# Designing a minibinder for a Salinarchaeum DUF3006 protein

How can a small protein recognize a surface where oily and charged side chains lie side by side? The DUF3006 domain-containing protein from Salinarchaeum presents strands that mix hydrophobic and acidic residues, and helices that mix hydrophobic residues with arginines.

The target sequence is: MSLDGRHRAVVDEIDDWSAVLLIENERGDEVIDEVRVDNDDLPTGVEEGAVLTASFEAGDLLHLVFEPAETERRRSEMADRFDRLAERPPGSEGNGDGGDTDEPSDTDP

The starting 65-residue minibinder is: PIKIEKLSLEERERRLREALEKLKEYIKGGDSAAEAVRRIMKEFGISKDSPFLELLLDKLAKENN

This is the structural model for those sequences.
Amino acid sequence: MSLDGRHRAVVDEIDDWSAVLLIENERGDEVIDEVRVDNDDLPTGVEEGAVLTASFEAGDLLHLVFEPAETERRRSEMADRFDRLAERPPGSEGNGDGGDTDEPSDTDP
Amino acid sequence: PIKIEKLSLEERERRLREALEKLKEYIKGGDSAAEAVRRIMKEFGISKDSPFLELLLDKLAKENN
């Protein structure tokens, strides 16, 4: 359980004294650890959803660096995901109703 | 070194499954996926940029395979 190297971390919660960070794998696509740190150790200006680079050495967290460009990129990616959800063709199921088709569904157990 | 306190990934996973089940119920009830997600965000008190939400959307996408 010894993290090493630079990992993307995303801020989950911040309260008056601490913040929860979700540490991602090197790909940035899976959370592999969840840690709490004191707010004094956060970079200035960090909010929920901020992306940080967390530098580990032999399991020790050495630095947290705020990544504003990565934070914006993540936010845009999430917005795209929401757009794809809203773009589900809401009326397209109706156009395929070619519905005078009898359904001889006697093959269904 | 920055002092860290390890938290439970298992507890987070359980909360994610709970949220996913509610999300699926809302969609079955007629919500669009986007509307269902916004309801979950309000009920669980999570922001649109939350990593919890990102994980939830990942699970939802896997359900659609």

Every structure and binding outcome described here is computed rather than measured.

Initially, the binder's N-terminal loop and helix 1 meet the target's strands, helix 2 meets its helical region, and helix 3 reaches both. Each trial modifies the parent, meaning the best design so far, and substitutions carry forward only when the variant outperforms it. Target residues are always labeled as such; all others are the binder's.

## Trial 1

What follows from I2V in the N-terminal loop, with P51L, E54S and L57M in helix 3?

Predicted affinity decreases. The shorter V2 keeps its backbone hydrogen bond to target L61 but no longer reaches target H63 and L64, and S54 gives up the salt bridge to target R74. Reduced burial at position 2 may contribute, though it is not tested alone.

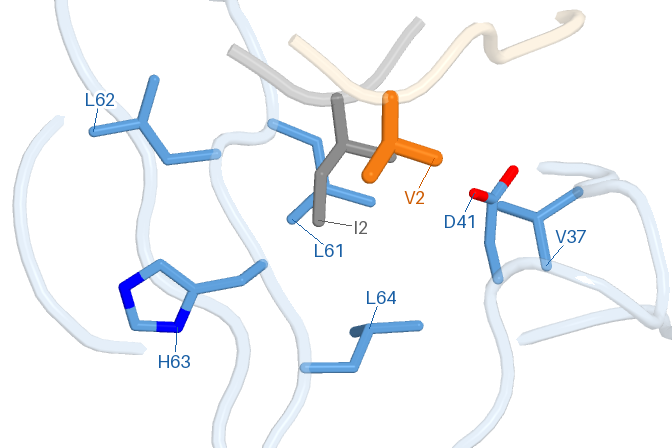
I2V is shown with the old side chain gray, the new one orange, and target V37, L61, H63 and L64 blue. These views use one predicted model apiece and draw its polar contacts as dashes; the text follows the consensus of the predictions, so the two can differ.

## Trial 2

How does the parent respond to I2Y, D49E, E54Y and L57K?

The set is predicted to impair binding severely, and no reliable complex emerges. In the parent, I2 nestles against target V37, L61 and L64, while L57 lies against target R81 and F82. Lysine there would plausibly trade nonpolar contact for repulsion.

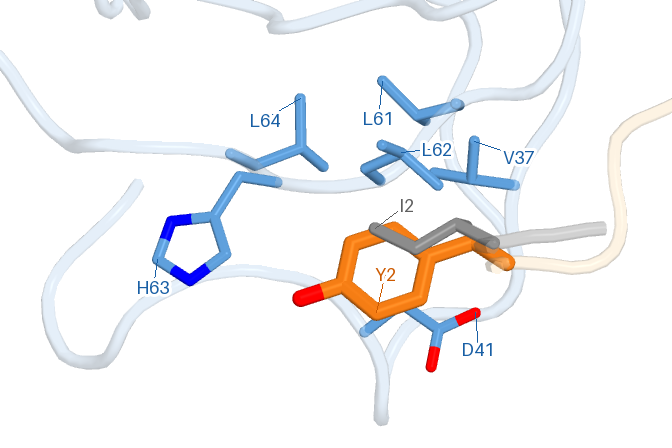
I2Y is shown with target V37, L61 and L64.

## Trial 3

What do the loop substitutions S8D and D49R do together with E54S?

Predicted affinity is essentially unchanged, so the parent stays. Target R74 loses its salt bridge with E54 and its hydrogen bonds with the backbone at positions 49 and 50. These interactions appear dispensable, unless another change offsets their loss.

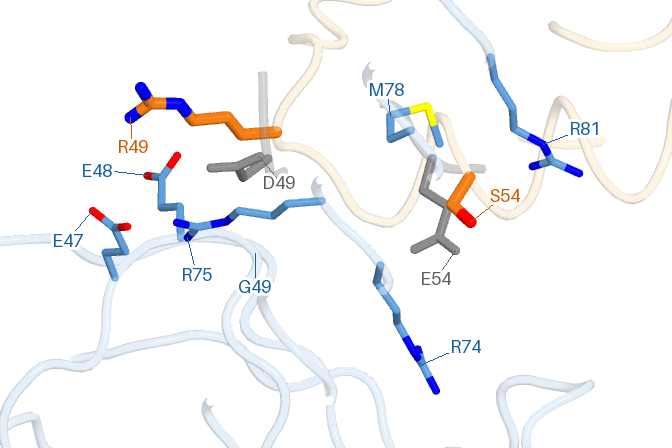
D49R and E54S appear with target E48, R74, M78 and R81.

## Trial 4

What happens with V37K in helix 2, plus P51A and D58E?

The variant underperforms in silico. K37 loses valine's contact with target L85, A51 loses proline's with target V11 and D12, and E58 fails to reproduce the salt bridge to target R81. Placing a charge beside target F82 may also be costly.

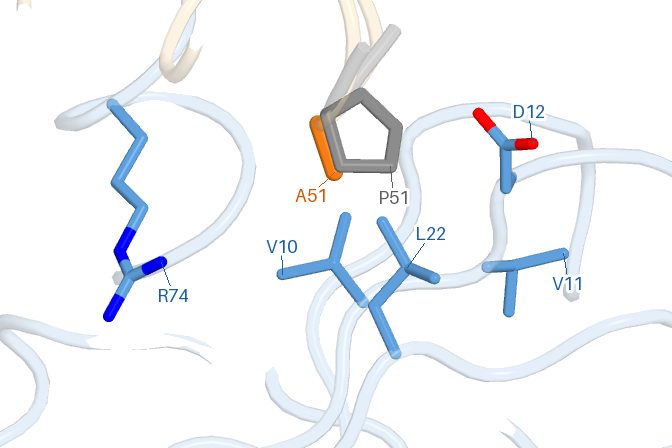
P51A appears with target V10, V11, D12 and L22.

## Trial 5

How do V37I, P51V, L55R and L57Q fare?

Together they are computed to be unfavorable. R55 abandons leucine's contact with target V31, and Q57 only grazes target R81 and F82. M41 and L53 also lose contact with target F82, suggesting that the hydrophobic interface loosens.

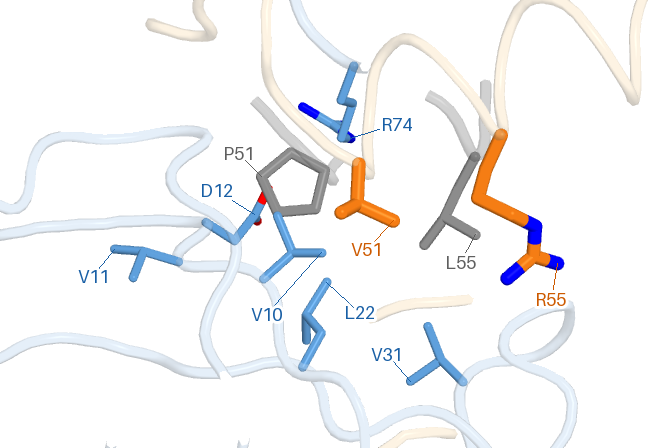
P51V and L55R are shown with target V10, L22 and V31.

## Trial 6

What comes of L7D in the N-terminal loop, R12T in helix 1 and E54K?

They are predicted to impair binding. D7 loses leucine's contacts with target V20 and V35 and puts negative charge beside target E34. T12 hydrogen-bonds to target E34 but cannot replace arginine's salt bridges to target D12 and E34. K54, meanwhile, approaches the like charge of target R81.

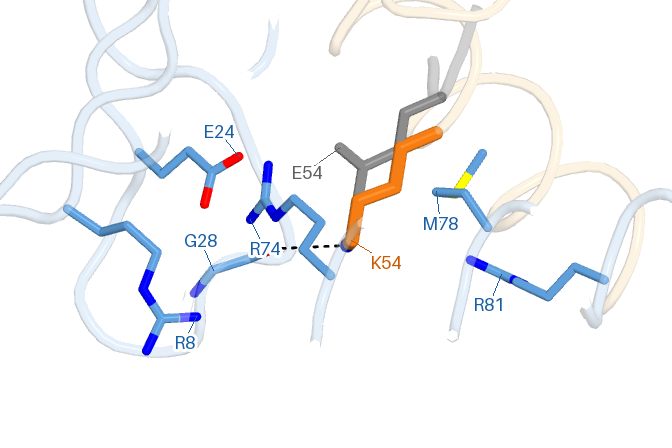
E54K is shown with target G28, R74, M78 and R81.

## Trial 7

What is the effect of K3R, E5Y and L53F?

Predicted affinity falls. Y5 retains the backbone hydrogen bond with target R36 but exchanges a salt bridge for simple contact, and target R74 loses its bonds to positions 49 and 50. F53 touches target M78 and F82 as leucine does. The contacts identify no clear cause.

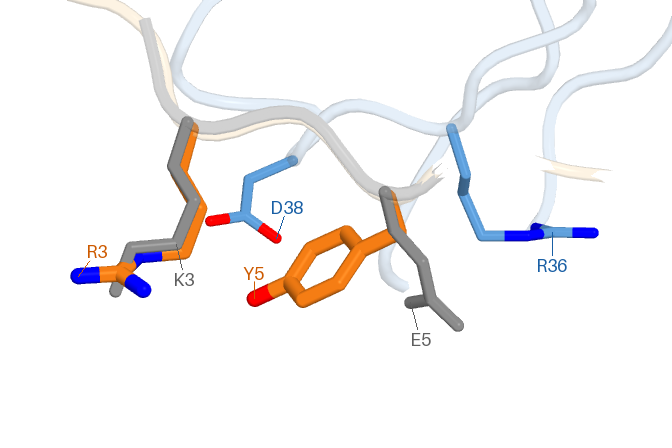
E5Y and K3R appear with target R36 and D38.

## Trial 8

Where do P1S, A34L, E54R and E63D lead?

This variant outperforms the parent in silico and replaces it. In helix 2, A34 only brushes target L85, whereas L34 reaches target F82 and A86, plausibly burying more nonpolar surface. R54 stays against target M78 despite the nearby positive charges of target R74 and R81, and D49 gains a salt bridge to target R75. S1 and D63 make little or no contact.

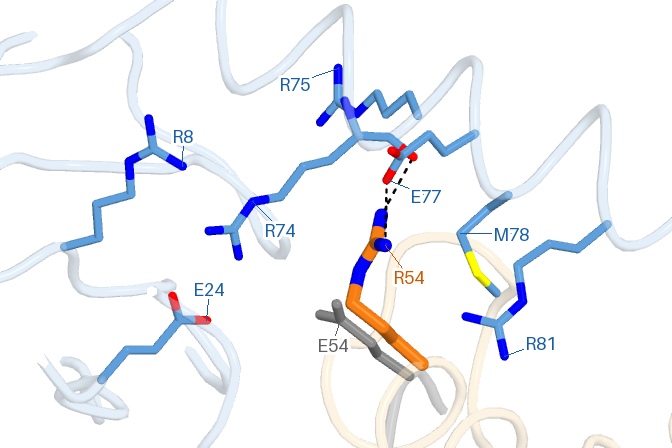
E54R appears with target E24, R74, M78 and R81.

## Trial 9

How does the new parent respond to A33V, L53K, L57A and D58E?

Predicted affinity drops sharply, and the binder cannot be placed reliably. In the parent, L53 meets target M78 and F82, and L57 also meets target M78. Charging one leucine and truncating the other probably undermines this hydrophobic face of helix 3.

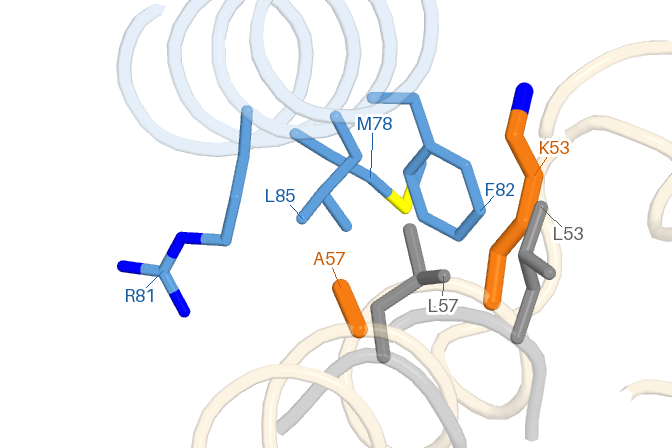
L57A and L53K are shown with target M78, R81, F82 and L85.

## Trial 10

What results from S8D, D58N and L60Y?

The combination is predicted to improve binding and carries forward. N58 replaces the salt bridge to target R81 with a hydrogen bond, D8 only skims target E34, and Y60 has no lasting target partner. Elsewhere, L9 gains contact with target V31, and V37 with target L85. The benefit may be indirect, and its source is unclear.

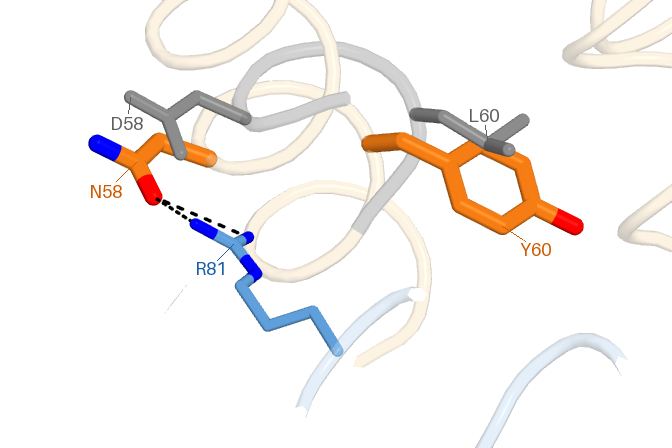
D58N and L60Y are shown with target R81.

## Trial 11

How do I2Y, K3R, L7S and L34I compare with the parent?

They underperform in silico. Y2 loses contact with target V37. S7 keeps its backbone bond to target E34 but loses target V20, V35 and R36. Since I34 preserves leucine's partners, the N-terminal loop is the likelier source of the decline.

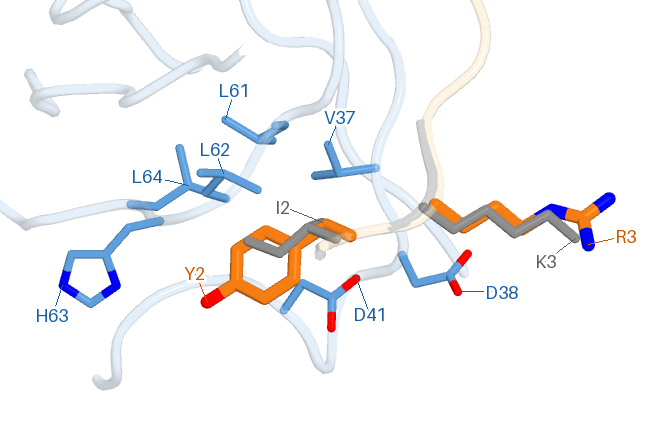
I2Y and K3R appear with target V37, D38, D41 and L61.

## Trial 12

What if S1M accompanies the reversions D8S and L34A?

The result is computed to be strongly unfavorable. A34 retains target A86 but cannot reach target F82 and L85, and S32 separates from target P90. M1 gains contact with target D60, while position 8 remains peripheral. Alongside trial 8, this suggests that bulk at position 34 matters, though neither trial isolates it.

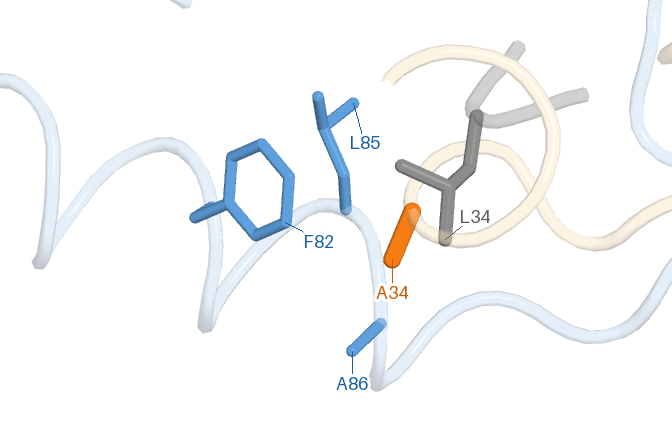
L34A appears with target F82, L85 and A86.

## Trial 13

What do L9I in helix 1, S47E in a loop and L57M do?

Predicted affinity decreases. I9 keeps leucine's partners, target V31, I32 and D33, but M57 loses target M78, and E47 loses serine's faint contact with target E48. These modest differences do not clearly explain the outcome.

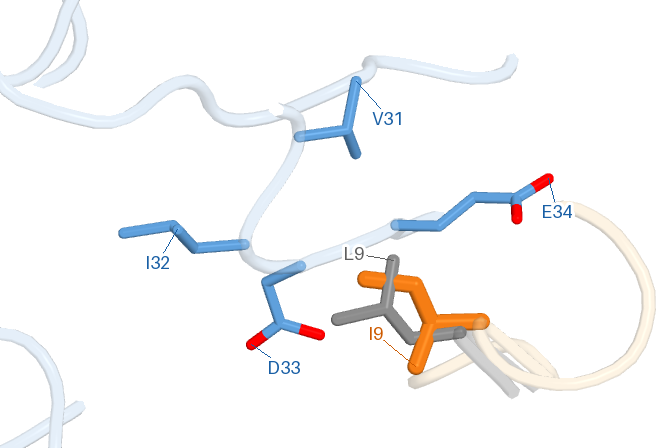
L9I is shown with target V31, I32, D33 and E34.

## Trial 14

What follows from E5S, L7Q, R12K and D31F?

They are predicted to impair binding greatly. The backbone bonds at positions 5 and 7 survive, but the polar Q7 loses target V20. K12 preserves the salt bridges without lying against target L22 and E34 as arginine does, and F31 stays peripheral. Poorer side-chain burial along the strands is a plausible cause.

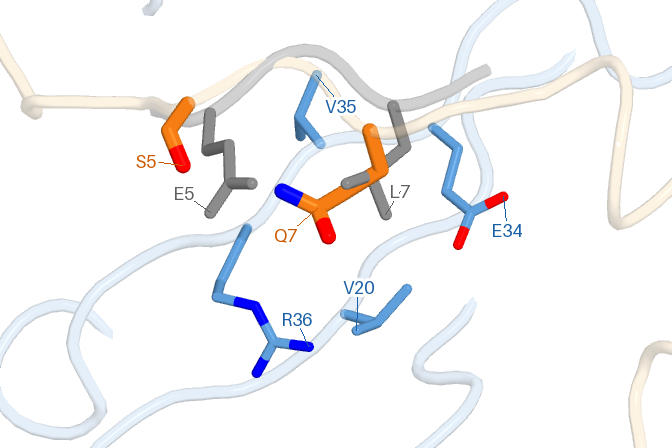
L7Q and E5S are shown with target V20, E34, V35 and R36.

## Trial 15

How do the charge reversals K6E and E13K fare with E25S?

Predicted affinity increases, making this the new parent. In helix 1, E13 hardly engages the target, whereas K13 forms a salt bridge with target E30 and a hydrogen bond to the backbone of target V31. That gain may outweigh the change at position 6, where a salt bridge to target D33 becomes a pairing of like charges. S25 makes no stable target contact.

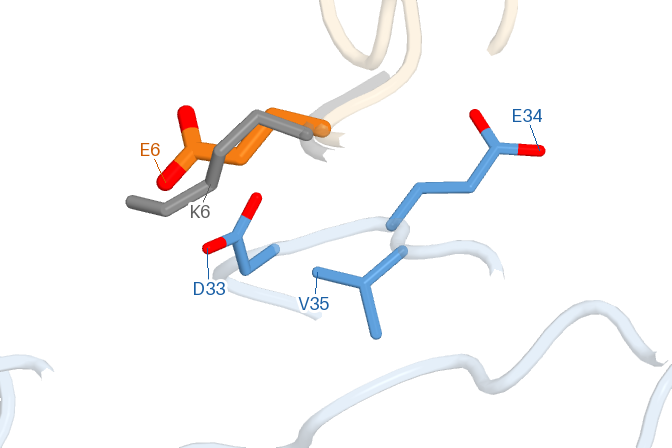
K6E appears with target D33, E34 and V35.

## Trial 16

What happens with D31M, K48L and L57W?

The variant underperforms badly in silico. W57 touches target R81 but loses target M78, perhaps because its large ring fits poorly, and K13 loses its bonds to target E30 and V31. In the loops, L48 still meets target F82 and M31 has no lasting partner.

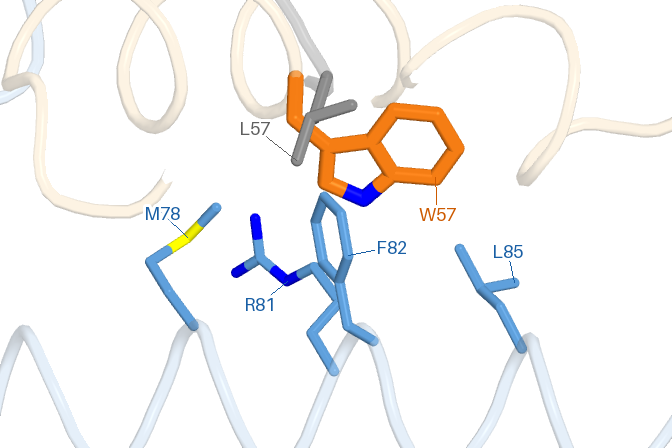
L57W appears with target M78, R81, F82 and L85.

## Trial 17

What comes of K3P, R54I and N58D?

Predicted affinity falls steeply, leaving no trustworthy complex to inspect. In this parent, R54 forms a salt bridge with target E24 and a hydrogen bond to the backbone of target G28, which isoleucine's side chain cannot do. Proline may also distort the N-terminal loop, and D58 reverses one substitution from trial 10.

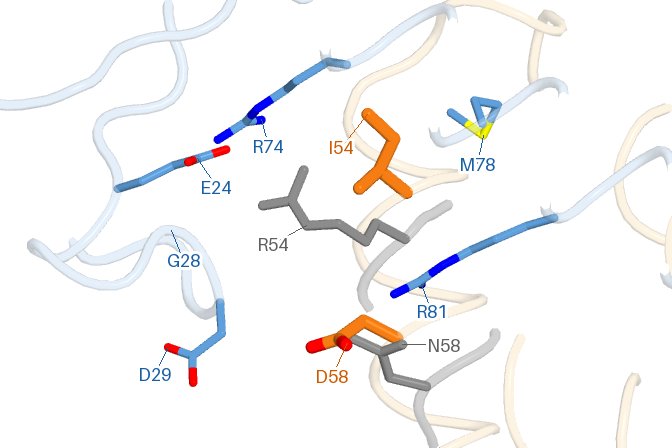
R54I and N58D are shown with target E24, G28, M78 and R81.

## Trial 18

What is the effect of L7M, L9V, A33I and F52P?

The set is computed to be highly unfavorable. M7 retains leucine's partners and I33 gains target L85, but V9 loses target I32, and K13 loses its bonds. P52 removes the aromatic ring that covers target L22 and V31, and may also reshape the start of helix 3.

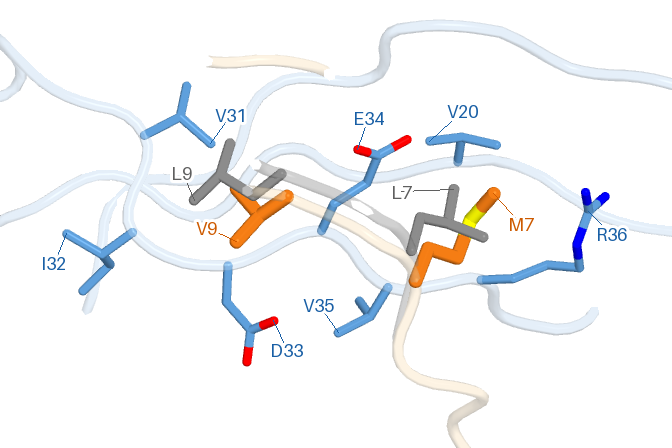
L7M and L9V are shown with target V20, V31, I32 and V35.

## Trial 19

How does the parent respond to R12H, N58W and N64Y?

These substitutions are predicted to impair binding. The largely neutral H12 touches target L22 and V31 but forfeits the salt bridges to target D12 and E34. W58 trades the hydrogen bond to target R81 for contact with target D29, K13 again loses its bonds, and Y64 finds no partner. The new contacts apparently cannot replace the polar ones.

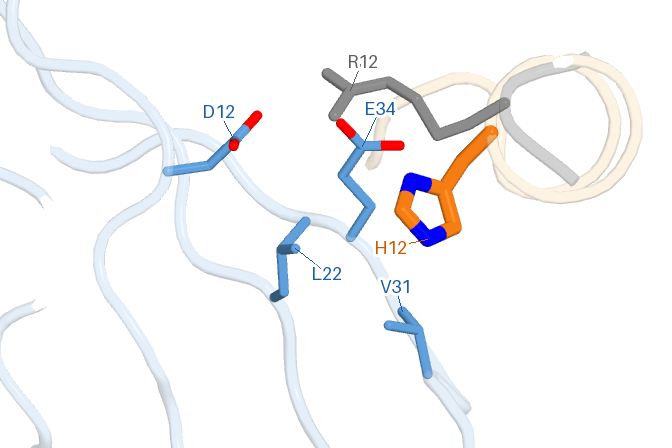
R12H appears with target D12, L22, V31 and E34.

## What this target wants from a binder

The best design comes from trial 15 and carries P1S, K6E, S8D, E13K, E25S, A34L, E54R, D58N, L60Y and E63D. It far outperforms the start in silico, and its interface is predicted with confidence.

Its sequence is: SIKIEELDLEERKRRLREALEKLKSYIKGGDSALEAVRRIMKEFGISKDSPFLRLLLNKYAKDNN

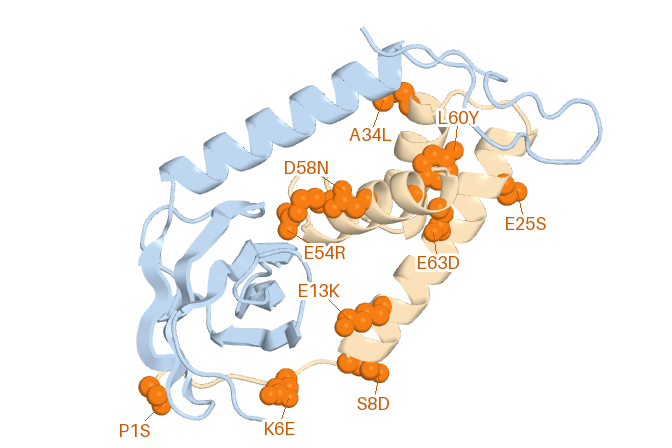
The final complex shows the target in pale blue and the binder in pale orange, with side chains that differ from the start as orange spheres.

Because substitutions come in groups, preferences at single positions are inferences. Along the target's strands, the predictions favor aliphatic side chains at I2, I4, L7 and L9, supported by backbone hydrogen bonds from positions 2, 5 and 7. They also favor positive charges at R12 and K13, facing target D12, E34 and E30, and the rings of P51 and F52 against target L22 and V31.

Around target M78, F82 and L85, the predictions favor a hydrophobic cluster of L34, V37, M41, L53 and L57. At its edge, D49, R54 and N58 supply polar partners for target R75, E24 and R81, respectively.

The predictions disfavor variants with polar residues at 7, charges within the hydrophobic cluster, alanine at 34, or replacements for I2, R12, P51, F52 or L57. Preserving every salt bridge appears unnecessary, since each predicted improvement gives one up.